How does a nanobody hold a surface where oily side chains lie right beside acidic ones? Hydrophobic groups gain from being covered, while a carboxylate resists losing its water unless it is offered a polar partner. That is the problem at this site on a GntR family transcriptional regulator from Pseudomonadota. All structures and binding effects here come from computation, and none from experiment.

Target: MAYHWNDSQPIYLQLADQIKDLILNEDVTTGEALPSVRQLAIDYQVNPITVSKSYQILVDEDLITKKRGLGMFVSDHAKKILHQQQRQEFIDHQWPQVLHKIAQLDIDIDALIESLEKTGRKP

Starting nanobody: QVQLQESGGGLVQAGGSLRLSCAASGSTSRVEITGWYRQAPGKQRELLASITDEDNTNYADSVKDRFTISRDNAKNTVYLQINSLKPEDTAVYYCNSEKRLFPFFIKDYWGQGTQVTVSS

This is the structural model for those sequences.
């Protein structure tokens, strides 16, 4: 079955996000090669420029590294960078939306605080 | 990455039954198919049964009447019920999960295996 893209977001951003997911989940790890631009373009049936843009985003964020003549490889610090990015995204954008919803729905704060205390610290 | 741990093997008399378990931990997203394989000494690893994320099953002809694959999503565990065991079923049984990373790129994750020994 052909891969389906979300129409509301540019394909190159979606492809970059998929690769970030693979890195964060350790399905590709430090030093592993990613497919060539040409191979991935054939695979997804997209313009090679689209794949190049996705890879450039990842290079600019230090998540992958180009090794001349060898291709694109996952950077040594990629998972740490992504973990920090997702942590910051949660704190800056997702958590405030949760707080707004709690206020909007009049949710019992004491129950929520108890829930957080049970899960919020490692033993 | 997904980690797979097989259990349930052991020594059993011919005609007996075992239920093998493959417990998955780690990231199970993108797993599309999980399969059971076996490898006897000096032989190549062979596929016995597989189950997809939509619960479609497939069996090797040699075992289709004796083996049953099933899944418990709550426990992240895939089972292989192996009945009417014969000495030629003696092997190490392996669990494998296939993740689709890109449309034409599949990565396999393997467990350590569990020994099944069938005495005559």
């Amino acid at each position: 079955m052909a891969y389906h893209w979300n129409d509301s977001q540019p394909i190159y951003l979606q492809l970059a996000d998929q690769i970030k997911d693979l890195i964060l989940n350790e399905d590709v790890t430090t030093g592993e090669a990613l497919p060539s631009v040409r191979q991935l373009a054939i695979d997804y049936q997209v313009n090679p420029i689209t794949v190049s843009k996705s890879y450039q985003i990842l290079v600019d964020e230090d998540l992958i590294t180009k090794k001349r003549g060898l291709g694109m490889f996952v950077s040594d610090h990629a998972k740490k960078i992504l973990h920090q990015q997702q942590r910051q995204e949660f704190i800056d954008h997702q958590w405030p939306q949760v707080l707004h919803k709690i206020a909007q729905l009049d949710i019992d704060i004491d129950a929520l605080i108890e829930s957080l205390e049970k899960t919020g610290r490692k033993p | 990455q997904v980690q797979l741990q097989e259990s349930g093997g052991g020594l059993v008399q011919a005609g007996g039954s075992l239920r093998l378990s493959c417990a998955a931990s780690g990231s199970t997203s993108r797993v599309e198919i999980t399969g059971w394989y076996r490898q006897a000494p000096g032989k190549q690893r062979e596929l016995l049964a597989s189950i997809t994320d939509e619960d479609n099953t497939n069996y090797a002809d040699s075992v289709k009447d004796r083996f049953t694959i099933s899944r418990d999503n709550a426990k992240n565990t895939v089972y292989l019920q192996i009945n009417s065991l014969k000495p030629e079923d003696t092997a190490v049984y392996y669990c494998n999960s296939e993740k689709r990373l890109f449309p034409f790129f599949i990565k396999d994750y393997w467990g350590q295996g569990t020994q099944v020994t069938v005495s005559s």

Numbering runs sequentially along each chain, without an antibody scheme. The nanobody's CDR3 loop covers a hydrophobic patch formed by target I19, L22, P35, L40 and Y44, bordered by target D27, E32 and D43. Substitutions are always in the binder, and the incumbent is the best design so far.

Problem. Binder F102 lies across that whole patch, P103 rests on target Y3, D43 and Y44, and F104 touches target D43 and hydrogen-bonds to its backbone. What happens with F102->L, P103->A and F104->G?

Solution. Predicted binding is improved, and this variant becomes the incumbent. L102 keeps every patch contact except P35, A103 gains a backbone hydrogen bond with target Y44, and G104 only grazes D43. Elsewhere, binder F105 reaches target V28, while binder R30 loses its salt bridge to target D21 and its packing on L22. A less bulky, more flexible loop may settle better, though no single substitution can take the credit.

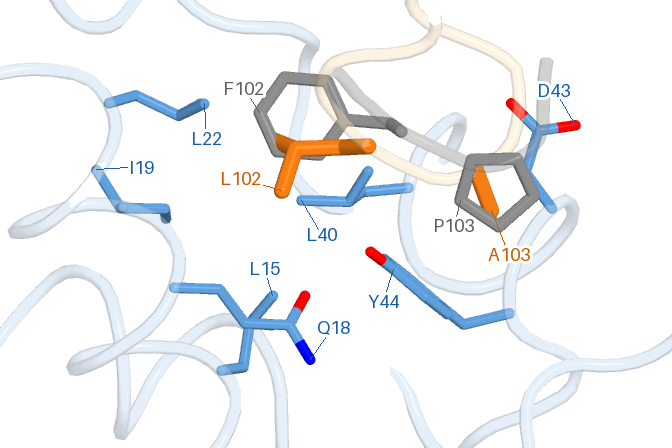
F102->L and P103->A near target I19, L22, L40 and Y44, with old side chains gray, new ones orange and target residues blue. Only one of the repeated predictions is pictured each time, with dashes for its possible hydrogen bonds; some don't hold up in repeat predictions, and the text doesn't count them.

Problem. L102 sits on target I19, L22, L40 and Y44, F105 covers target V28 and P35, and Y109 hydrogen-bonds to target D27. How does L102->I, F105->I, Y109->M fare?

Solution. Predicted affinity decreases sharply, and no reliable pose emerges. Methionine cannot replace the tyrosine hydroxyl, and isoleucine's branching near the backbone may fit the patch poorly.

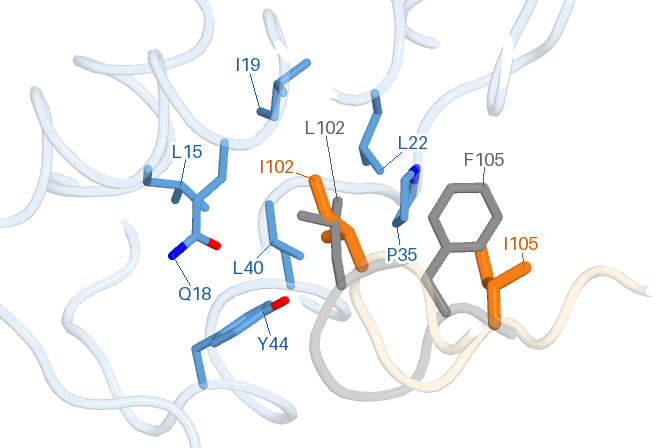
L102->I and F105->I beside target I19, L22, P35 and L40.

Problem. A103 lies against target D43 and Y44, F105 against V28 and P35, and Y109 bonds to D27. What follows from A103->G, F105->Q and Y109->L?

Solution. This is a much poorer predicted binder, with no dependable placement. Plausibly, glutamine is too polar for valine and proline, glycine gives up packing, and leucine offers the aspartate nothing.

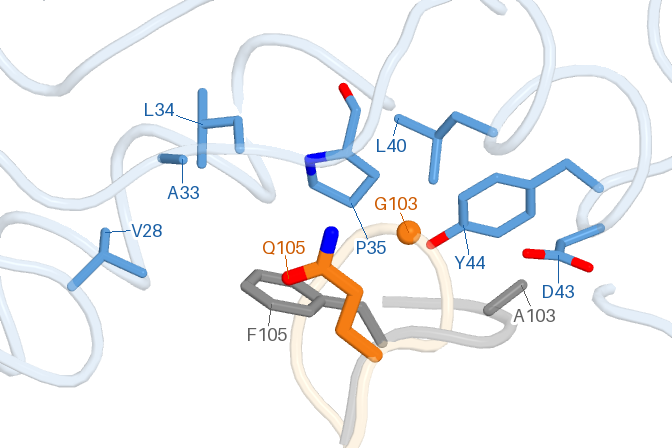
A103->G and F105->Q, laid onto the earlier design's pose, near target V28, P35, D43 and Y44.

Problem. G104 brushes target D43, and Y109 donates its hydrogen bond to target D27. What do G104->T and Y109->G do?

Solution. Predicted binding is greatly reduced, and the complex is too uncertain to read. Threonine may restrict the loop's turn, or the missing tyrosine may be the cause.

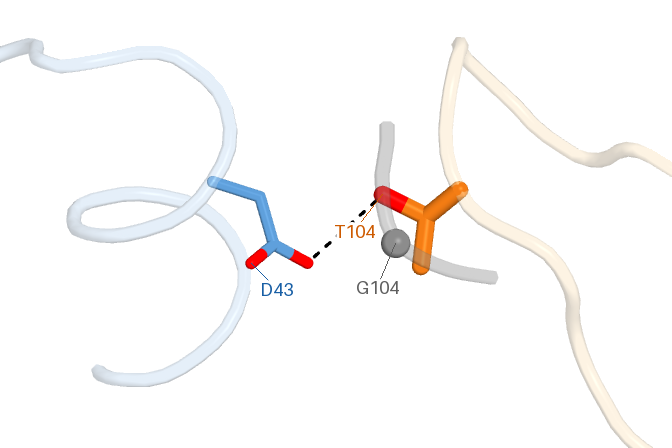
G104->T next to target D43.

Problem. R30, in CDR1, now hardly touches target L22. L101 lies on target L22 and D27, and A103 on D43 and Y44. What about R30->I, L101->K and A103->V?

Solution. Predicted affinity decreases steeply, without a trustworthy pose. Lysine might pair with the aspartate, but it also brings charge to a leucine, and valine could crowd the snug spot at 103.

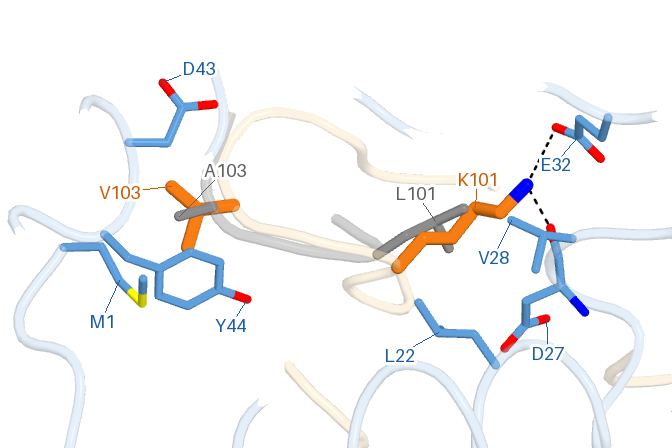
L101->K and A103->V among target L22, D27, D43 and Y44.

Problem. With R30 skimming target L22 and F105 covering target V28 and P35, what comes of R30->N and F105->W?

Solution. The variant is a better predicted binder and becomes the incumbent. N30 makes no steady contact, while W105 keeps V28 and P35 and adds target L34. The broader indole ring probably buries more hydrophobic surface, although the substitutions are not tested apart.

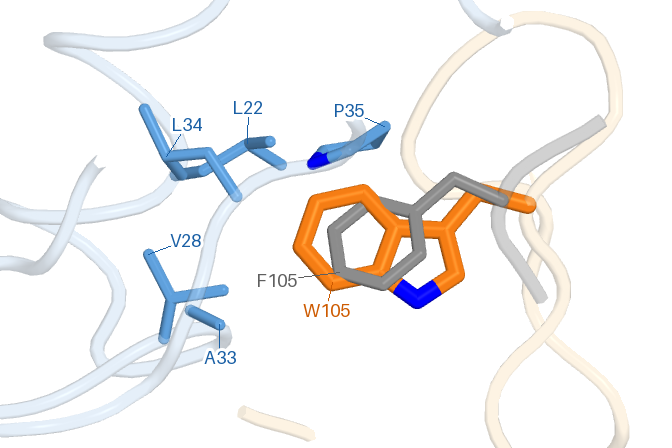
F105->W beside target V28, L34 and P35.

Problem. L101 touches target L22 and D27, L102 touches I19, L22, L40 and Y44, and W105 spans V28, L34 and P35. How do L101->I, L102->M and W105->I compare?

Solution. Predicted binding is strongly reduced. I101 keeps both contacts, but M102 gives up I19 and L40 while gaining P35, and I105 holds only P35. Binder A103 picks up target Y3. All three replacements are hydrophobic, so shape and coverage seem to matter beyond oiliness.

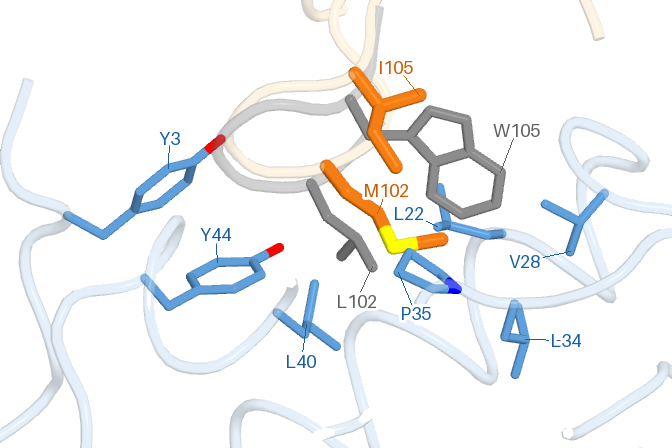
L102->M and W105->I near target L22, V28, L34, P35 and L40.

Problem. A103 nestles against target D43 and Y44, and G104 just reaches D43. What is the effect of A103->D and G104->A?

Solution. The result is a far poorer predicted binder that cannot be placed with confidence. The new carboxylate would likely repel target D43, and alanine may cost the turn some freedom.

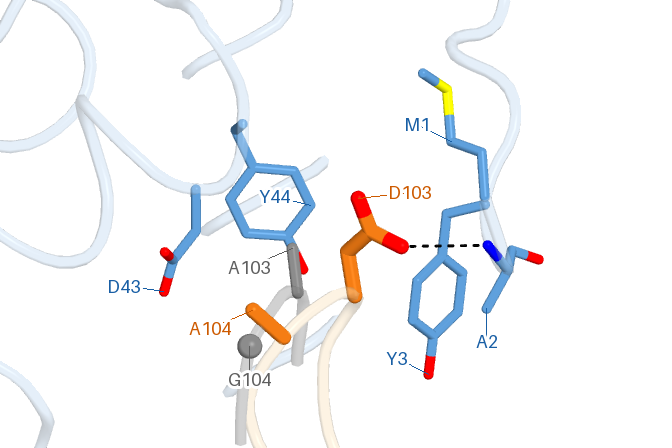
A103->D and G104->A near target Y3, D43 and Y44.

Problem. A103 contacts target D43 and Y44, W105 contacts V28, L34 and P35, and Y109 bonds to D27. Where do A103->L, W105->F and Y109->L lead?

Solution. Predicted affinity decreases markedly, leaving no credible pose. F105 served in earlier incumbents, so suspicion falls more on bulk at 103 or the lost hydroxyl at 109.

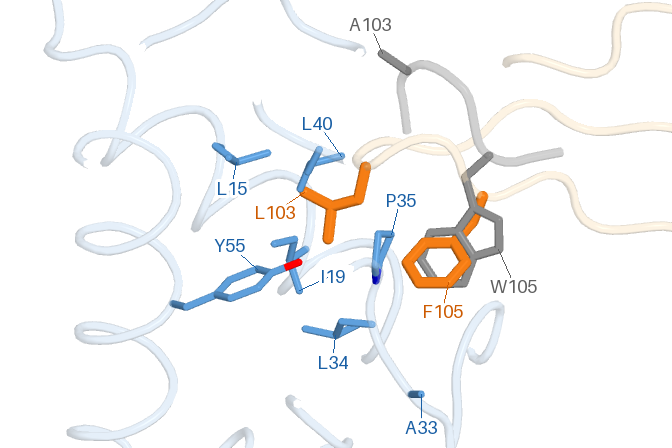
A103->L and W105->F, laid onto the earlier design's pose, near target L34, P35 and L40.

Problem. Binder S27, in CDR1, touches target N25 and, like Y109, hydrogen-bonds to target D27. L102 fills the patch. What happens with S27->V, L102->I and Y109->D?

Solution. Predicted binding is heavily reduced, and the pose is unresolved. Target D27 loses both hydroxyl partners and faces a like charge, a plausible cause whatever isoleucine contributes.

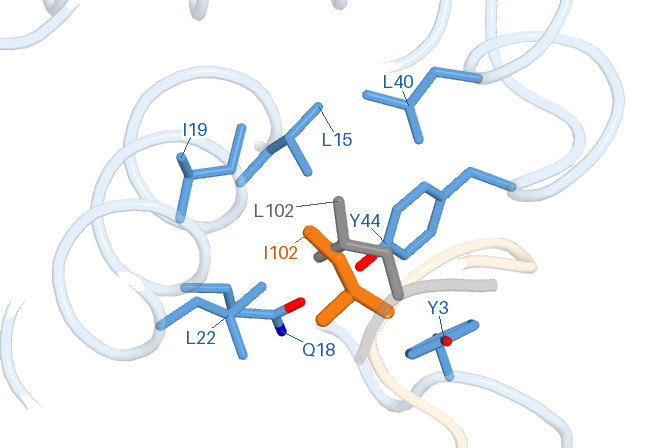
L102->I among target I19, L22, L40 and Y44.

Problem. L102 meets target I19, L22, L40 and Y44, G104 grazes D43, and Y109 bonds to D27. What of L102->Y, G104->P and Y109->F?

Solution. We get a much poorer predicted binder with no settled pose. A hydroxyl enters the oily patch, another leaves the aspartate, and proline stiffens the turn. Any of these could be responsible.

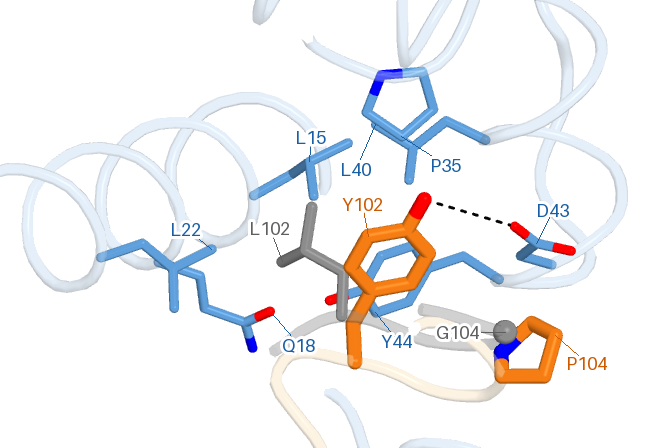
L102->Y and G104->P near target L22, L40, D43 and Y44.

Problem. Neither V31 in CDR1 nor E54 in CDR2 steadily touches the target. What do V31->I and E54->G change?

Solution. Predicted binding is essentially unchanged, and the incumbent stays. The new residues make no lasting contact either, which likely explains the tolerance.

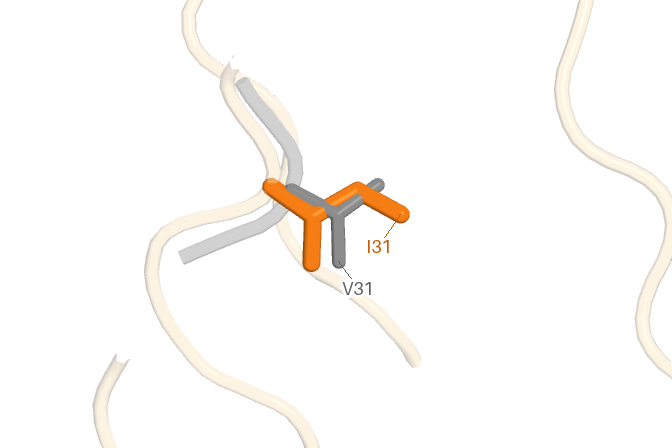
V31->I, with no target residue close enough to draw.

Problem. Binder S27 contacts target N25 and D27, L101 contacts L22 and D27, and A103 contacts D43 and Y44. How does S27->I, L101->F, A103->N turn out?

Solution. Predicted affinity decreases substantially. I27 keeps N25 but loses the hydrogen bond, F101 keeps both contacts, and binder K99 stops packing on target D27. N103 bonds to the backbone of target M1 and D43 and touches Y3 and Y44, but loses the backbone bond with Y44. These new contacts apparently fail to repay the losses.

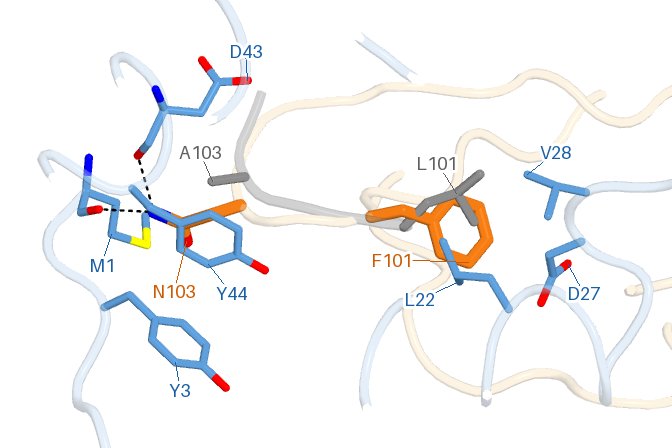
A103->N and L101->F near target M1, Y3, L22, D27, D43 and Y44.

Problem. K99 forms a salt bridge with target D27. K107 forms one with target E32 and bonds to the D27 backbone, while W105 covers V28, L34 and P35. What follows from K99->V, W105->V and K107->R?

Solution. Predicted binding is severely reduced, with no convincing pose. Arginine preserves the charge at 107, so the lost salt bridge at 99 and the smaller side chain at 105 are likelier causes.

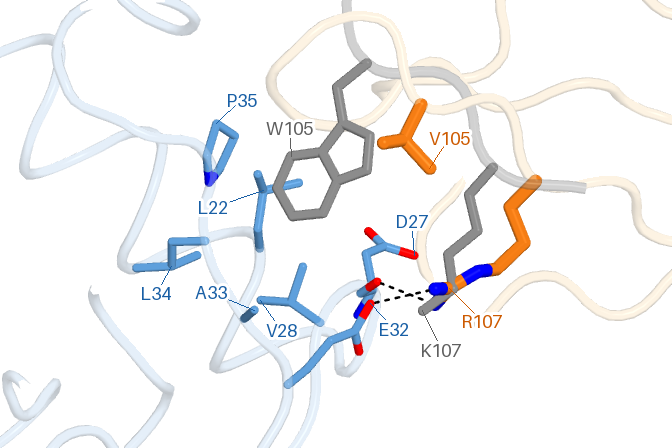
W105->V and K107->R beside target D27, V28, E32, L34 and P35.

Problem. R100 and I106 belong to CDR3 but have no steady target contact. What about R100->Q and I106->T?

Solution. Predicted affinity stays about level, and the incumbent is retained. Neither replacement engages the target, suggesting that even this loop has tolerant positions.

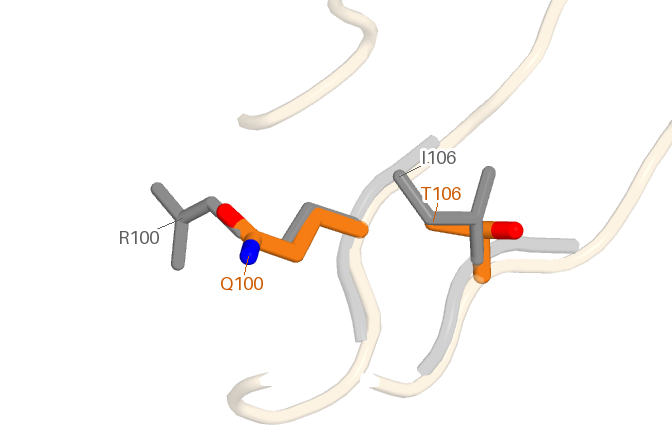
R100->Q and I106->T, with no target residue near enough to draw.

Problem. Binder S27 and K99 both engage target D27, and L102 occupies the patch. What results from S27->D, K99->S and L102->F?

Solution. This variant is a far poorer predicted binder, and its placement is uncertain. F102 fitted the patch in the starting design, so the likelier trouble is adding a negative charge beside the target's aspartate while removing a positive one.

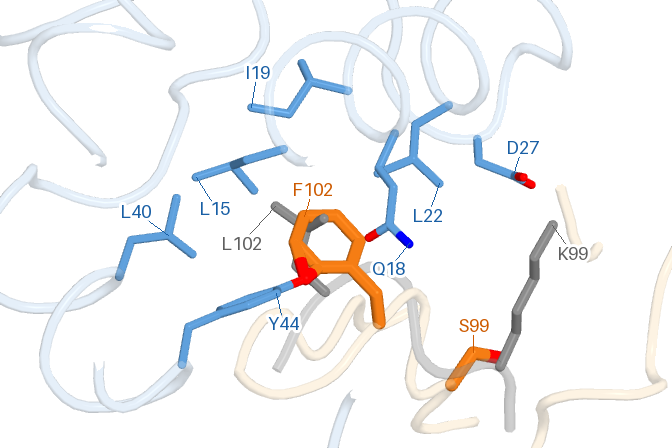
L102->F and K99->S near target I19, L22, D27, L40 and Y44.

The best design overall carries R30->N, F102->L, P103->A, F104->G and F105->W. It is a much better predicted binder than the start, with a moderately confident modelled interface.

Final nanobody: QVQLQESGGGLVQAGGSLRLSCAASGSTSNVEITGWYRQAPGKQRELLASITDEDNTNYADSVKDRFTISRDNAKNTVYLQINSLKPEDTAVYYCNSEKRLLAGWIKDYWGQGTQVTVSS

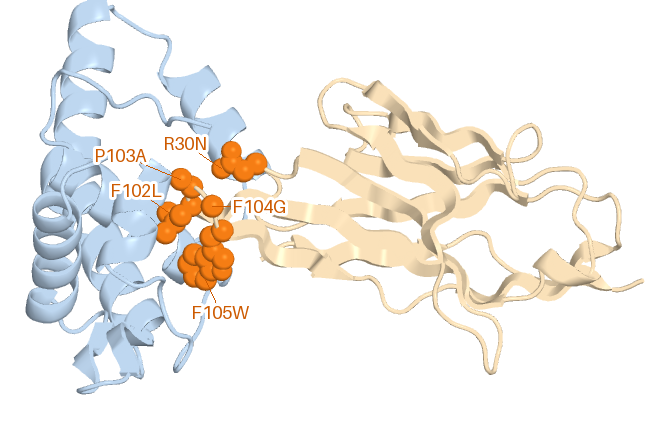
The whole final complex, target pale blue and binder pale orange, with side chains that differ from the start as orange spheres.

What does this target want? The predictions favor hydrophobic coverage of matching shape: binder L101 on target L22, L102 on I19, L22, L40 and Y44, and a broad ring, W105, across V28, L34 and P35. Beside target D43 and Y44, they favor a small, flexible turn of A103 and G104.

At the acidic rim they favor polar partners: hydroxyls from binder S27 and Y109 and a positive charge from K99 for target D27, and K107 for target E32. Binder Q1 adds backbone bonds with target N25 and D27, while binder positions 31, 54, 100 and 106 appear tolerant.

They argue against acids near target D27 or D43, stripping D27 of its partners, enlarging 103, and shrinking 105. Because every variant combines substitutions, these preferences for individual positions remain inferences.